The target is a putative AraC family transcriptional regulator from Enterobacterales, possibly just one domain of the full protein. Its site is a mostly helical surface that runs into a loop at the C-terminal end, with hydrophobic side chains scattered among polar and charged ones.

The target sequence: MNNQSTFCSELINWIENNINERLHLDDIALKSGYSKWHLQRLFKNNTGISLGLFIKRRKLEFAYNDILTKKDTITEIALNYGFESLQGFTRAFTRRYQFPPSDIRKNRLRE

The binder is a nanobody, which started as: QVQLVESGGGLVQPGRSLRLSCAASGYKSRILIMAWYRQAPGKQRELVASINIQGNRYYADSVKGRFTISRDNGKNTVYLQMNSLKPEDTAVYYCNVDFTDYWGQGTQVTVSS

A model of the two together, with the target as the first chain:
């Protein structure tokens, strides 16, 4: 594993451990010591998608996981991941998954 | 590099069962959600079932009560037990990790008399 691949793996781990905070490219660049341009190019070359898109999608994935798992309202889950409103979250979720987040809550089978 | 390898498909008569499996490798993120999708000819790919790392499951209405999703977290492997198969279940079945755009070749399931 080369330095770029190791860095991307460590960055992904850090992002995932901090996903329910507001993450900005400027803050990640400052932490990493790379320019935003270099960070985004390095991340895209290693993972195939832009860092910004990765973070947005990962927030949706963690929200999906919480909808399956937690008793929190969908609104509370959306706000926890930095979405400004239930309406905005529902649009992004539905665009990504092709059904609204309420369908997950309605049809889940909890362990 | 991410690899998804589906297996277990086949041609079966209505009412029979199949068990699908899929191994994921090379994924750099922690896999929160594993899922099965299917795509019938001329239709869009649709979510069939998902399971998170804690074992909580989602099923599409069309398969609820007939299909069971499970996962082995130690092997990054997801399974789909398909009982009481119907002709409308005929499709290529694909597994997915964390709803990414990575796809394998899929495994064909054909339910026909």
């Amino acid at each position: 594993m080369n330095n770029q691949s190791t860095f991307c793996s460590e960055l992904i781990n850090w992002i995932e451990n901090n996903i329910n905070e507001r993450l900005h490219l400027d803050d990640i660049a400052l932490k990493s010591g790379y320019s935003k341009w270099h960070l985004q190019r390095l991340f895209k070359n290693n993972t195939g998608i832009s860092l910004g898109l990765f973070i947005k999608r990962r927030k949706l994935e963690f929200a999906y996981n919480d909808i399956l798992t937690k008793k929190d309202t969908i609104t509370e889950i959306a706000l926890n991941y930095g979405f400004e409103s239930l309406q905005g979250f529902t649009r992004a979720f539905t665009r990504r998954y092709q059904f609204p987040p309420s369908d997950i809550r309605k049809n889940r089978l909890r362990e | 590099q991410v690899q998804l390898v589906e297996s277990g498909g086949g041609l079966v008569q209505p009412g029979r069962s199949l068990r699908l499996s899929c191994a994921a490798s090379g994924y750099k993120s922690r896999i929160l959600i594993m899922a099965w999708y299917r795509q019938a000819p001329g239709k869009q790919r649709e979510l069939v079932a998902s399971i998170n790392i804690q074992g909580n499951r989602y099923y599409a209405d069309s398969v609820k009560g007939r299909f069971t999703i499970s996962r082995d977290n130690g092997k990054n492997t997801v399974y789909l037990q398909m009982n009481s198969l119907k002709p409308e279940d005929t499709a290529v079945y694909y597994c997915n990790v964390d709803f990414t755009d990575y796809w394998g070749q899929g495994t064909q399931v054909t339910v026909s008399s």

All structures and outcomes here are computed predictions, and none comes from an experiment. Residues are numbered sequentially along each chain, without an antibody numbering scheme. Each round made substitutions in the parent, meaning the best design so far, and was compared with it.

Given Tyr58 to Pro in CDR2 and Asp101 to Asn in CDR3, the model expected greatly diminished binding in round 1. Tyr58 had rested against the target's Ile104 and Asn107, while Asp101 had formed salt bridges with the target's Arg57 and Arg96. The variant could not be placed reliably. Proline constrains the backbone and asparagine lacks the charge, so either might have been responsible.

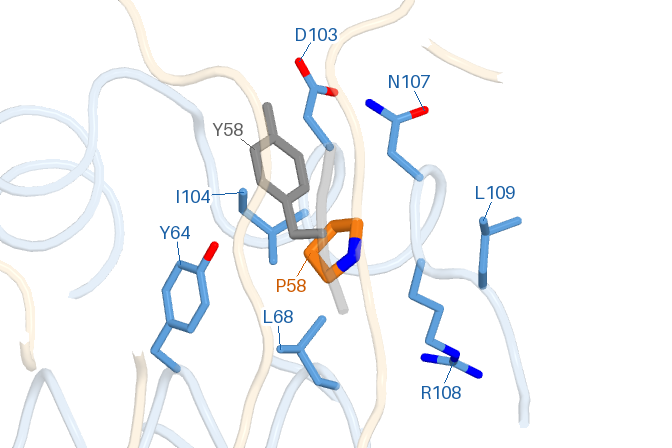
Tyr58 to Pro near the target's Ile104 and Asn107, with the old side chain in gray, the new one in orange and target residues in blue. In every panel, a dashed line is a polar contact in that particular model; the text counts only contacts that most of the models share.

Once round 2 introduced Leu32 to Tyr in CDR1, Gly55 to Phe and Tyr58 to His in CDR2, and Phe99 to Ile, the nanobody became a far weaker predicted binder. Leu32 had lain against the target's Arg58 and Phe62, and CDR3's Phe99 against Tyr64 and Tyr97. With no dependable pose, added bulk at 32 and 55 and lost aromatic packing at 99 were only possible explanations.

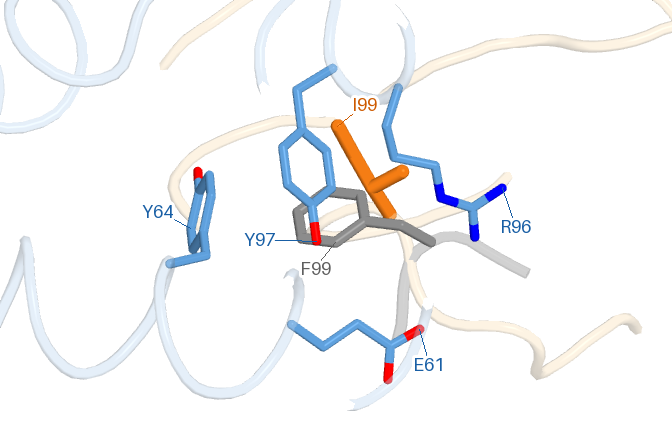
Phe99 to Ile beside the target's Glu61, Tyr64, Arg96 and Tyr97.

When Lys28 to Thr, Arg30 to Lys, Asn56 to Asp and Tyr58 to Asn were introduced in round 3, the computed verdict was severe impairment. Asn56, in CDR2, had hydrogen-bonded to the target's Thr69 and the backbone of Glu111. Aspartate cannot donate hydrogen bonds as an amide does, which may have mattered, but the complex was too uncertain to separate this from the other changes.

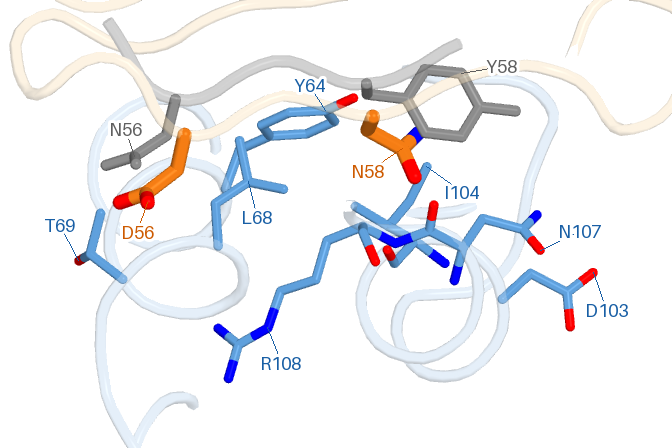
Asn56 to Asp and Tyr58 to Asn with the target's Leu68, Thr69, Ile104 and Asn107.

Predicted affinity after round 4's Ser50 to Lys, Asn52 to Asp, Gly55 to Ser and Arg57 to Ile, all in CDR2, stood far below the parent's. Ser50 had hydrogen-bonded to the target's Tyr64, Asn52 to Asn65 and Thr69, and the binder's Arg57 had paired with Glu111. No trustworthy pose emerged, perhaps because charges had replaced small neutral contacts while an existing salt bridge was removed.

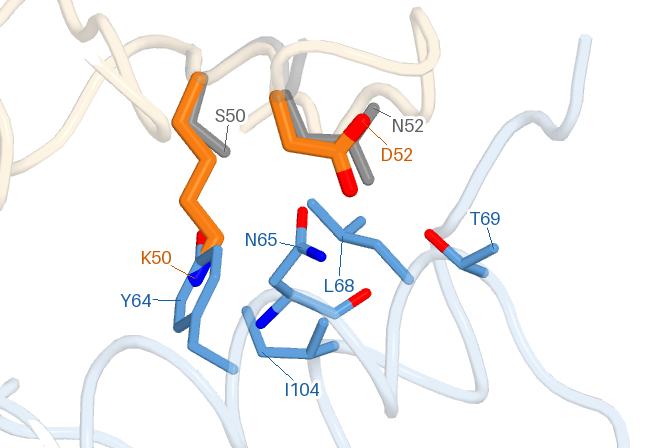
Asn52 to Asp and Ser50 to Lys, overlaid on the parent's pose near the target's Tyr64, Asn65 and Thr69.

Given Arg30 to Tyr, Asn56 to Met, Tyr58 to Met and Asp98 to Tyr in round 5, the model expected diminished binding. The backbone of CDR1's Arg30 had hydrogen-bonded to the target's Arg58, and CDR3's Asp98 had formed a salt bridge with that same arginine. The variant's placement was doubtful, leaving no contacts to explain the decline.

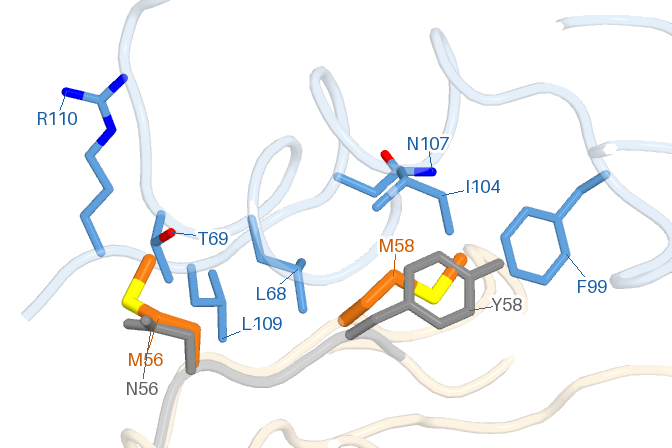
Asn56 to Met and Tyr58 to Met near the target's Leu68, Thr69, Ile104 and Arg110.

Once Asn52 to Gln and Asn56 to His were in place in round 6, the nanobody was predicted to bind far more weakly. Both asparagines had touched the target's Leu68 and hydrogen-bonded to Thr69. The replacements were still polar but longer or bulkier, and hydrogen bonds are sensitive to geometry. That might explain the loss, although there was no reliable structure to check.

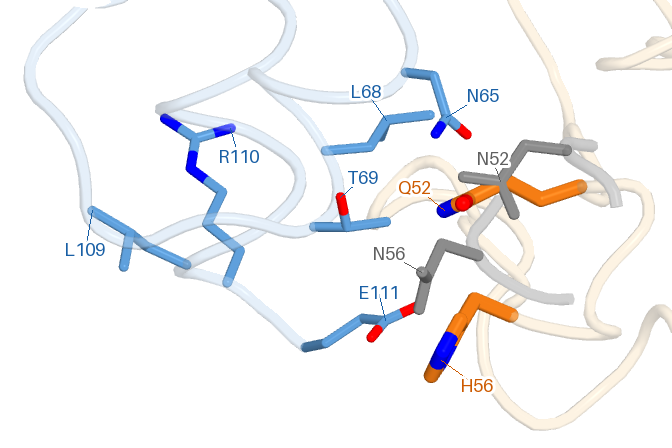
Asn56 to His and Asn52 to Gln beside the target's Asn65, Leu68 and Thr69.

With Ile33 to Leu in CDR1 and Asn56 to Arg introduced in round 7, the modelled verdict was a large impairment. Ile33 had sat against the target's Glu61 and Tyr64, and Asn56 against Arg110. Leucine's different branching or repulsion between the arginines could have hurt, but the model settled on no clear arrangement.

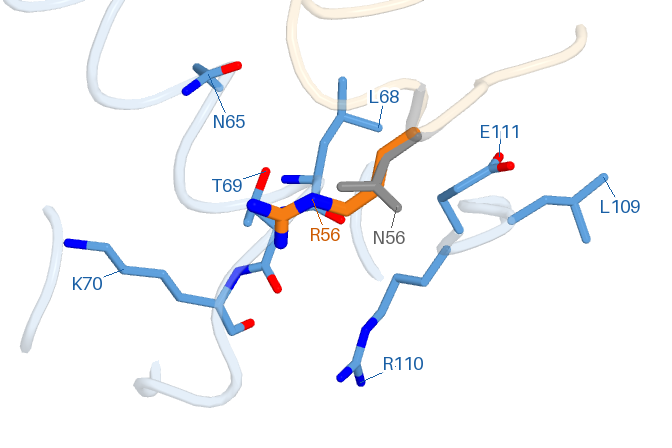
Asn56 to Arg, overlaid on the parent's pose near the target's Leu68, Thr69 and Arg110.

Computed affinity after Ser50 to Asp and Arg57 to His in round 8 fell far below the parent's. Aspartate put a charge where serine had met the target's Tyr64, and histidine, usually neutral, was a poor substitute for arginine opposite Glu111. Again the binding mode was unresolved, so neither could be singled out.

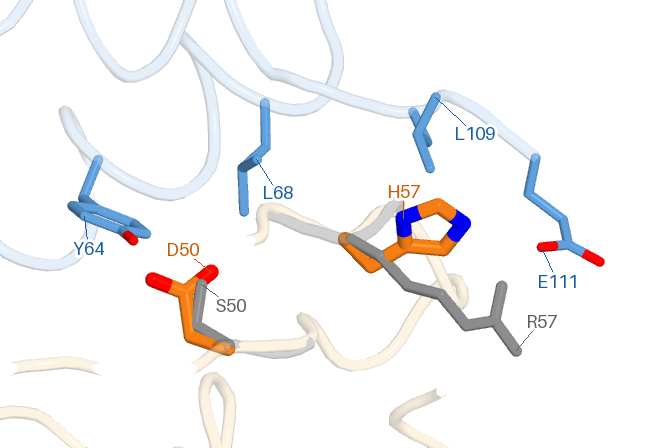
Ser50 to Asp and Arg57 to His, overlaid on the parent's pose with the target's Tyr64, Leu68, Leu109 and Glu111.

Given Lys28 to Ile in CDR1 and Tyr58 to Leu in round 9, the model expected improved binding. Lys28 had only grazed the target, whereas isoleucine settled against its Ile12, a natural hydrophobic partner. Leu58 kept tyrosine's contacts with Ile104 and Asn107.

Elsewhere, the binder's Gln54 gained hydrogen bonds to the target's Asn65 and Thr69, and the backbone of Arg30 bonded to Glu16. Ser50 stopped packing against Tyr64, and Asp101 lost its salt bridge to Arg96. The credit belonged to the pair, and both were carried into the new parent.

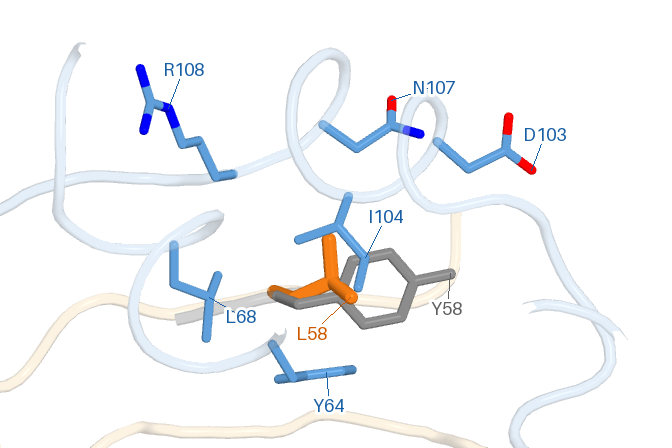
Tyr58 to Leu among the target's Leu68, Ile104, Asn107 and Arg108.

Once round 10 introduced Tyr27 to His in CDR1 and Tyr102 to His in CDR3, the design became a much weaker predicted binder. These tyrosines had merely brushed the target's Arg58 and Thr47, respectively, and the variant had no convincing pose. The contacts did not explain so large a drop, though the rings may have supported the nanobody's own loops.

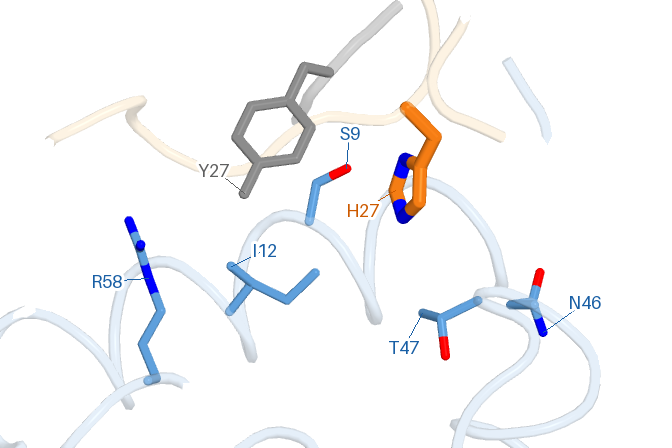
Tyr27 to His near the target's Ile12, Asn46, Thr47 and Arg58.

When Ser29 to Gly, Asn56 to Tyr, Leu58 to Ile and Asp98 to Asn were introduced in round 11, the computed verdict was a large improvement. Tyr56 gave up asparagine's hydrogen bonds but spread across the target's Leu68, Thr69, Arg108 and Arg110, hydrogen-bonding to Arg110. An aromatic ring with a polar tip suits such a mixed surface. Ile58 kept Ile104 and Asn107 and also reached Leu68 and Arg108.

In CDR1, Gly29 surrendered serine's hydrogen bond to the target's Glu16, while neighboring Arg30 gained a bond to that residue's backbone and contact with Phe62. Asn98 lost the salt bridge to the target's Arg58 but also removed a negative charge from beside Glu61. The binder's Arg57 lost its salt bridge to Glu111 too. Broader packing plausibly outweighed these losses, and all four substitutions passed together into the new parent.

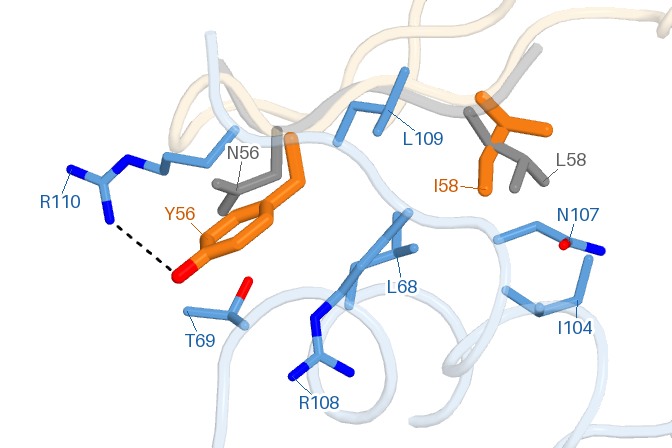
Asn56 to Tyr and Leu58 to Ile with the target's Leu68, Thr69, Ile104, Arg108 and Arg110.

Predicted affinity after Asn52 to His and Phe99 to Met in round 12 stood far below the new parent's. Asn52 had still been bonding to the target's Asn65 and Thr69, and Phe99 lying against Tyr64 and Tyr97. A compact amide and a flat ring may have been hard to replace there, though the variant's orientation remained uncertain.

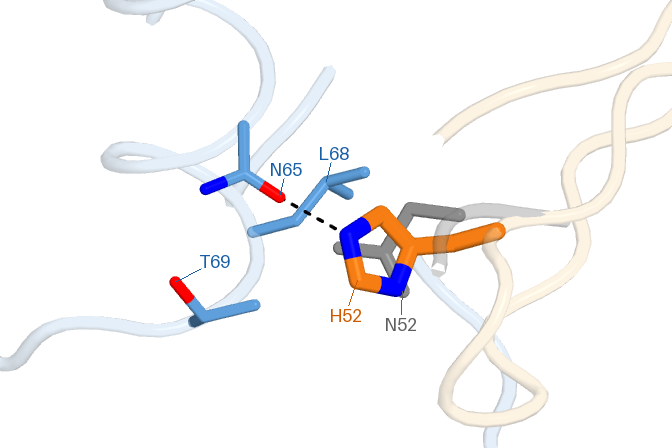
Asn52 to His beside the target's Asn65, Leu68 and Thr69.

Given Leu32 to Phe and Asn98 to Lys in round 13, the model expected sharply diminished binding. Leu32 had been nestled against the target's Phe62 and Asn65, and Asn98 had lightly touched Arg58 and Glu61. A poorly fitting ring or a long cation near the target's arginine could have been at fault, but no credible complex showed which.

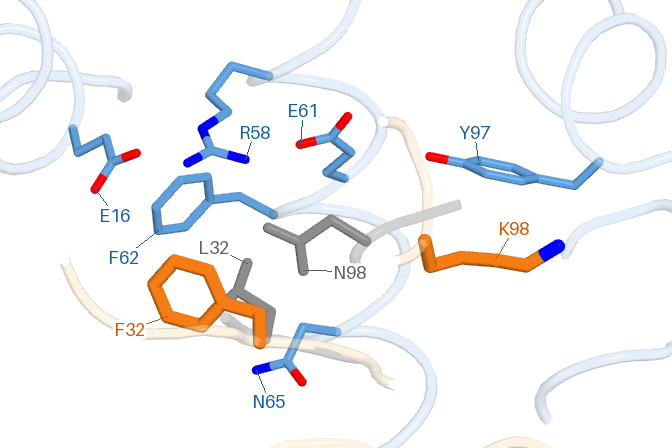
Leu32 to Phe and Asn98 to Lys, overlaid on the parent's pose near the target's Arg58, Glu61, Phe62 and Asn65.

Once Asn52 to Ile, Arg57 to Ile, Ile58 to Glu and Phe99 to Ile were introduced in round 14, predicted binding became far weaker. Isoleucine could not supply Asn52's side-chain hydrogen bonds, and glutamate brought a charge to where Ile58 had met the target's Leu68 and Ile104. Both were plausible costs, unconfirmed because the variant could not be positioned with confidence.

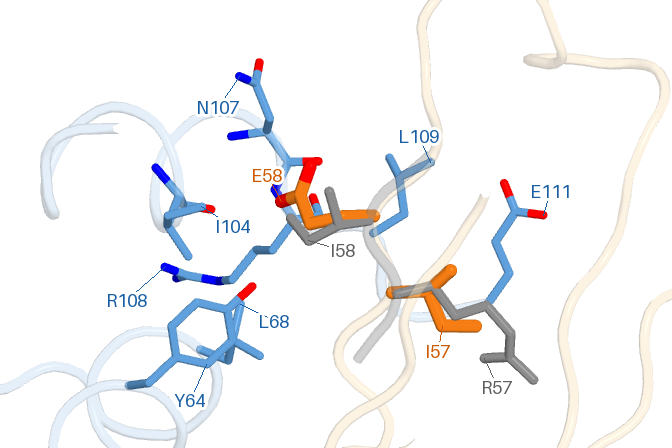
Ile58 to Glu and Arg57 to Ile, overlaid on the parent's pose with the target's Leu68, Ile104, Leu109 and Glu111.

With Gly29 to Ser and Leu32 to Ile introduced in round 15, the modelled verdict was impairment. Serine recovered its hydrogen bond to the target's Glu16, and Ile32 kept leucine's partners, Phe62 and Asn65. Between them, however, Arg30 lost its bond to the Glu16 backbone and its contact with Phe62, while Asn52 stopped packing against Asn65. The restored bond apparently did not make up for the disturbance around it.

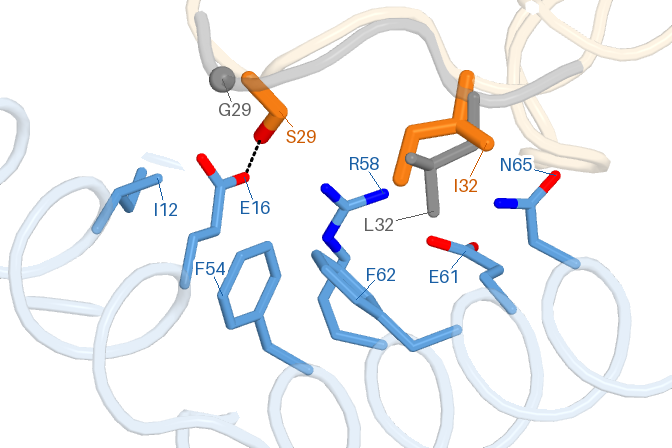
Leu32 to Ile and Gly29 to Ser near the target's Glu16, Phe62 and Asn65.

Computed affinity after round 16's Leu32 to Tyr, Gln54 to Ala, Tyr56 to Trp and Ile58 to Ser lay far below the parent's. Tyr32 kept the target's Phe62 but lost Asn65, and alanine erased Gln54's hydrogen bonds to Asn65 and Thr69. Trp56 added contact with Leu109 but dropped the bond to Arg110, while Ser58 only skimmed the patch that isoleucine had covered. Arg30 also lost hydrogen bonds to Glu16. New framework bonds to the target's Gln98 seemingly could not compensate.

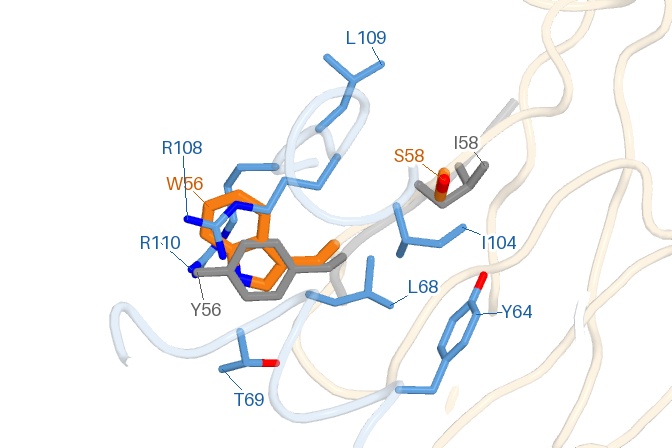
Tyr56 to Trp and Ile58 to Ser with the target's Leu68, Ile104, Arg108 and Arg110.

Given Arg30 to Met, Ile33 to Val, Tyr56 to Arg and Tyr59 to Thr in round 17, the model expected greatly diminished binding. The nanobody moved to a different pose. Met30, unable to form arginine's salt bridge with the target's Glu16, lay against the target's Trp14, Ile28, Lys31 and Ser32, and Val33 left Tyr64 for Glu10. Positions 56 and 59, which had held the target's C-terminal loop, made no consistent contact. Changing anchors in both CDR1 and CDR2 probably undid the original arrangement.

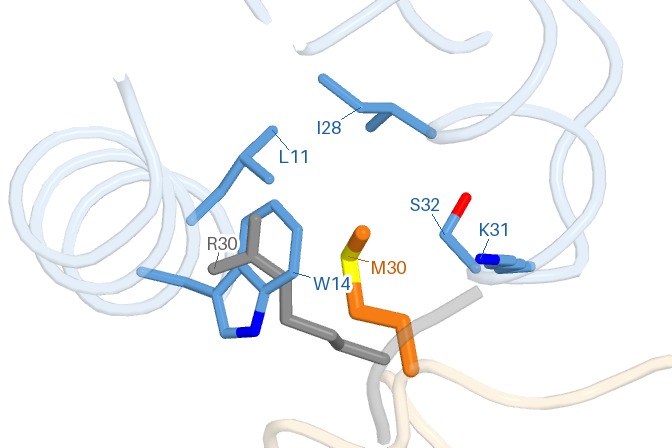
Arg30 to Met, with the parent overlaid on the new pose near the target's Trp14, Ile28, Lys31 and Ser32.

Once Arg30 to Tyr and Asn98 to Arg were introduced in round 18, the nanobody became a far weaker predicted binder. Tyr30 lay against the target's Glu16 and Asn17 and hydrogen-bonded to the latter, but the salt bridge and the Phe62 contact were gone. Arg98 only grazed Tyr64. In CDR2, Asn52 lost the target's Leu68 and Gln54 lost Thr69, suggesting that the effects had spread across the interface.

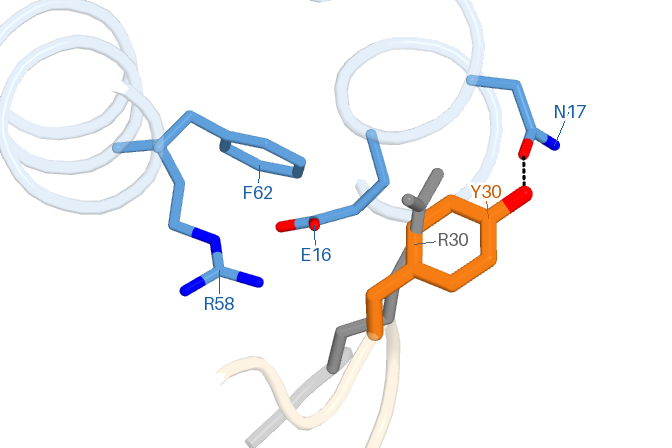
Arg30 to Tyr beside the target's Glu16, Asn17, Arg58 and Phe62.

The best design overall came from round 11 and differed from the start by Lys28 to Ile, Ser29 to Gly, Asn56 to Tyr, Tyr58 to Ile and Asp98 to Asn. It was predicted to bind far better than the starting nanobody, with moderate confidence in the modelled interface.

Its sequence: QVQLVESGGGLVQPGRSLRLSCAASGYIGRILIMAWYRQAPGKQRELVASINIQGYRIYADSVKGRFTISRDNGKNTVYLQMNSLKPEDTAVYYCNVNFTDYWGQGTQVTVSS

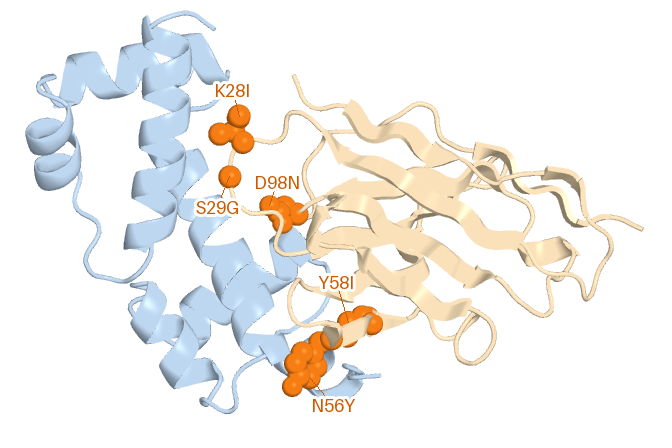
The whole final complex, with the target in pale blue, the binder in pale orange and the side chains that differ from the start as orange spheres.

Since substitutions always came in groups, the preferences at individual positions are inferences. In CDR2, the predictions favor tyrosine at 56 across the target's Leu68, Thr69, Arg108 and Arg110, and a branched hydrophobic residue at 58 against Leu68 and Ile104. They favor neutral amides at 52 and 54 to bond with the target's Asn65 and Thr69, while the binder's Arg57 and Tyr59 hold the loop at Leu109, the arginine through a backbone hydrogen bond.

In CDR1, they favor isoleucine at 28 against the target's Ile12, glycine at 29, and arginine at 30 to pair with Glu16, with Leu32 on the target's Phe62 and Ile33 on Tyr64. In CDR3, they favor a small neutral residue at 98 and phenylalanine at 99 against the target's Tyr64 and Tyr97.

They disfavor designs that replace Arg30, Asn52 or Phe99, put an aromatic ring at 32, add charge at 50 or 56, or place a bulky residue at 98. Proline and polar replacements at 58 likewise appeared only in designs predicted to bind more weakly. Overall, the predictions favor close packing supported by well-placed hydrogen bonds, even at the cost of some salt bridges.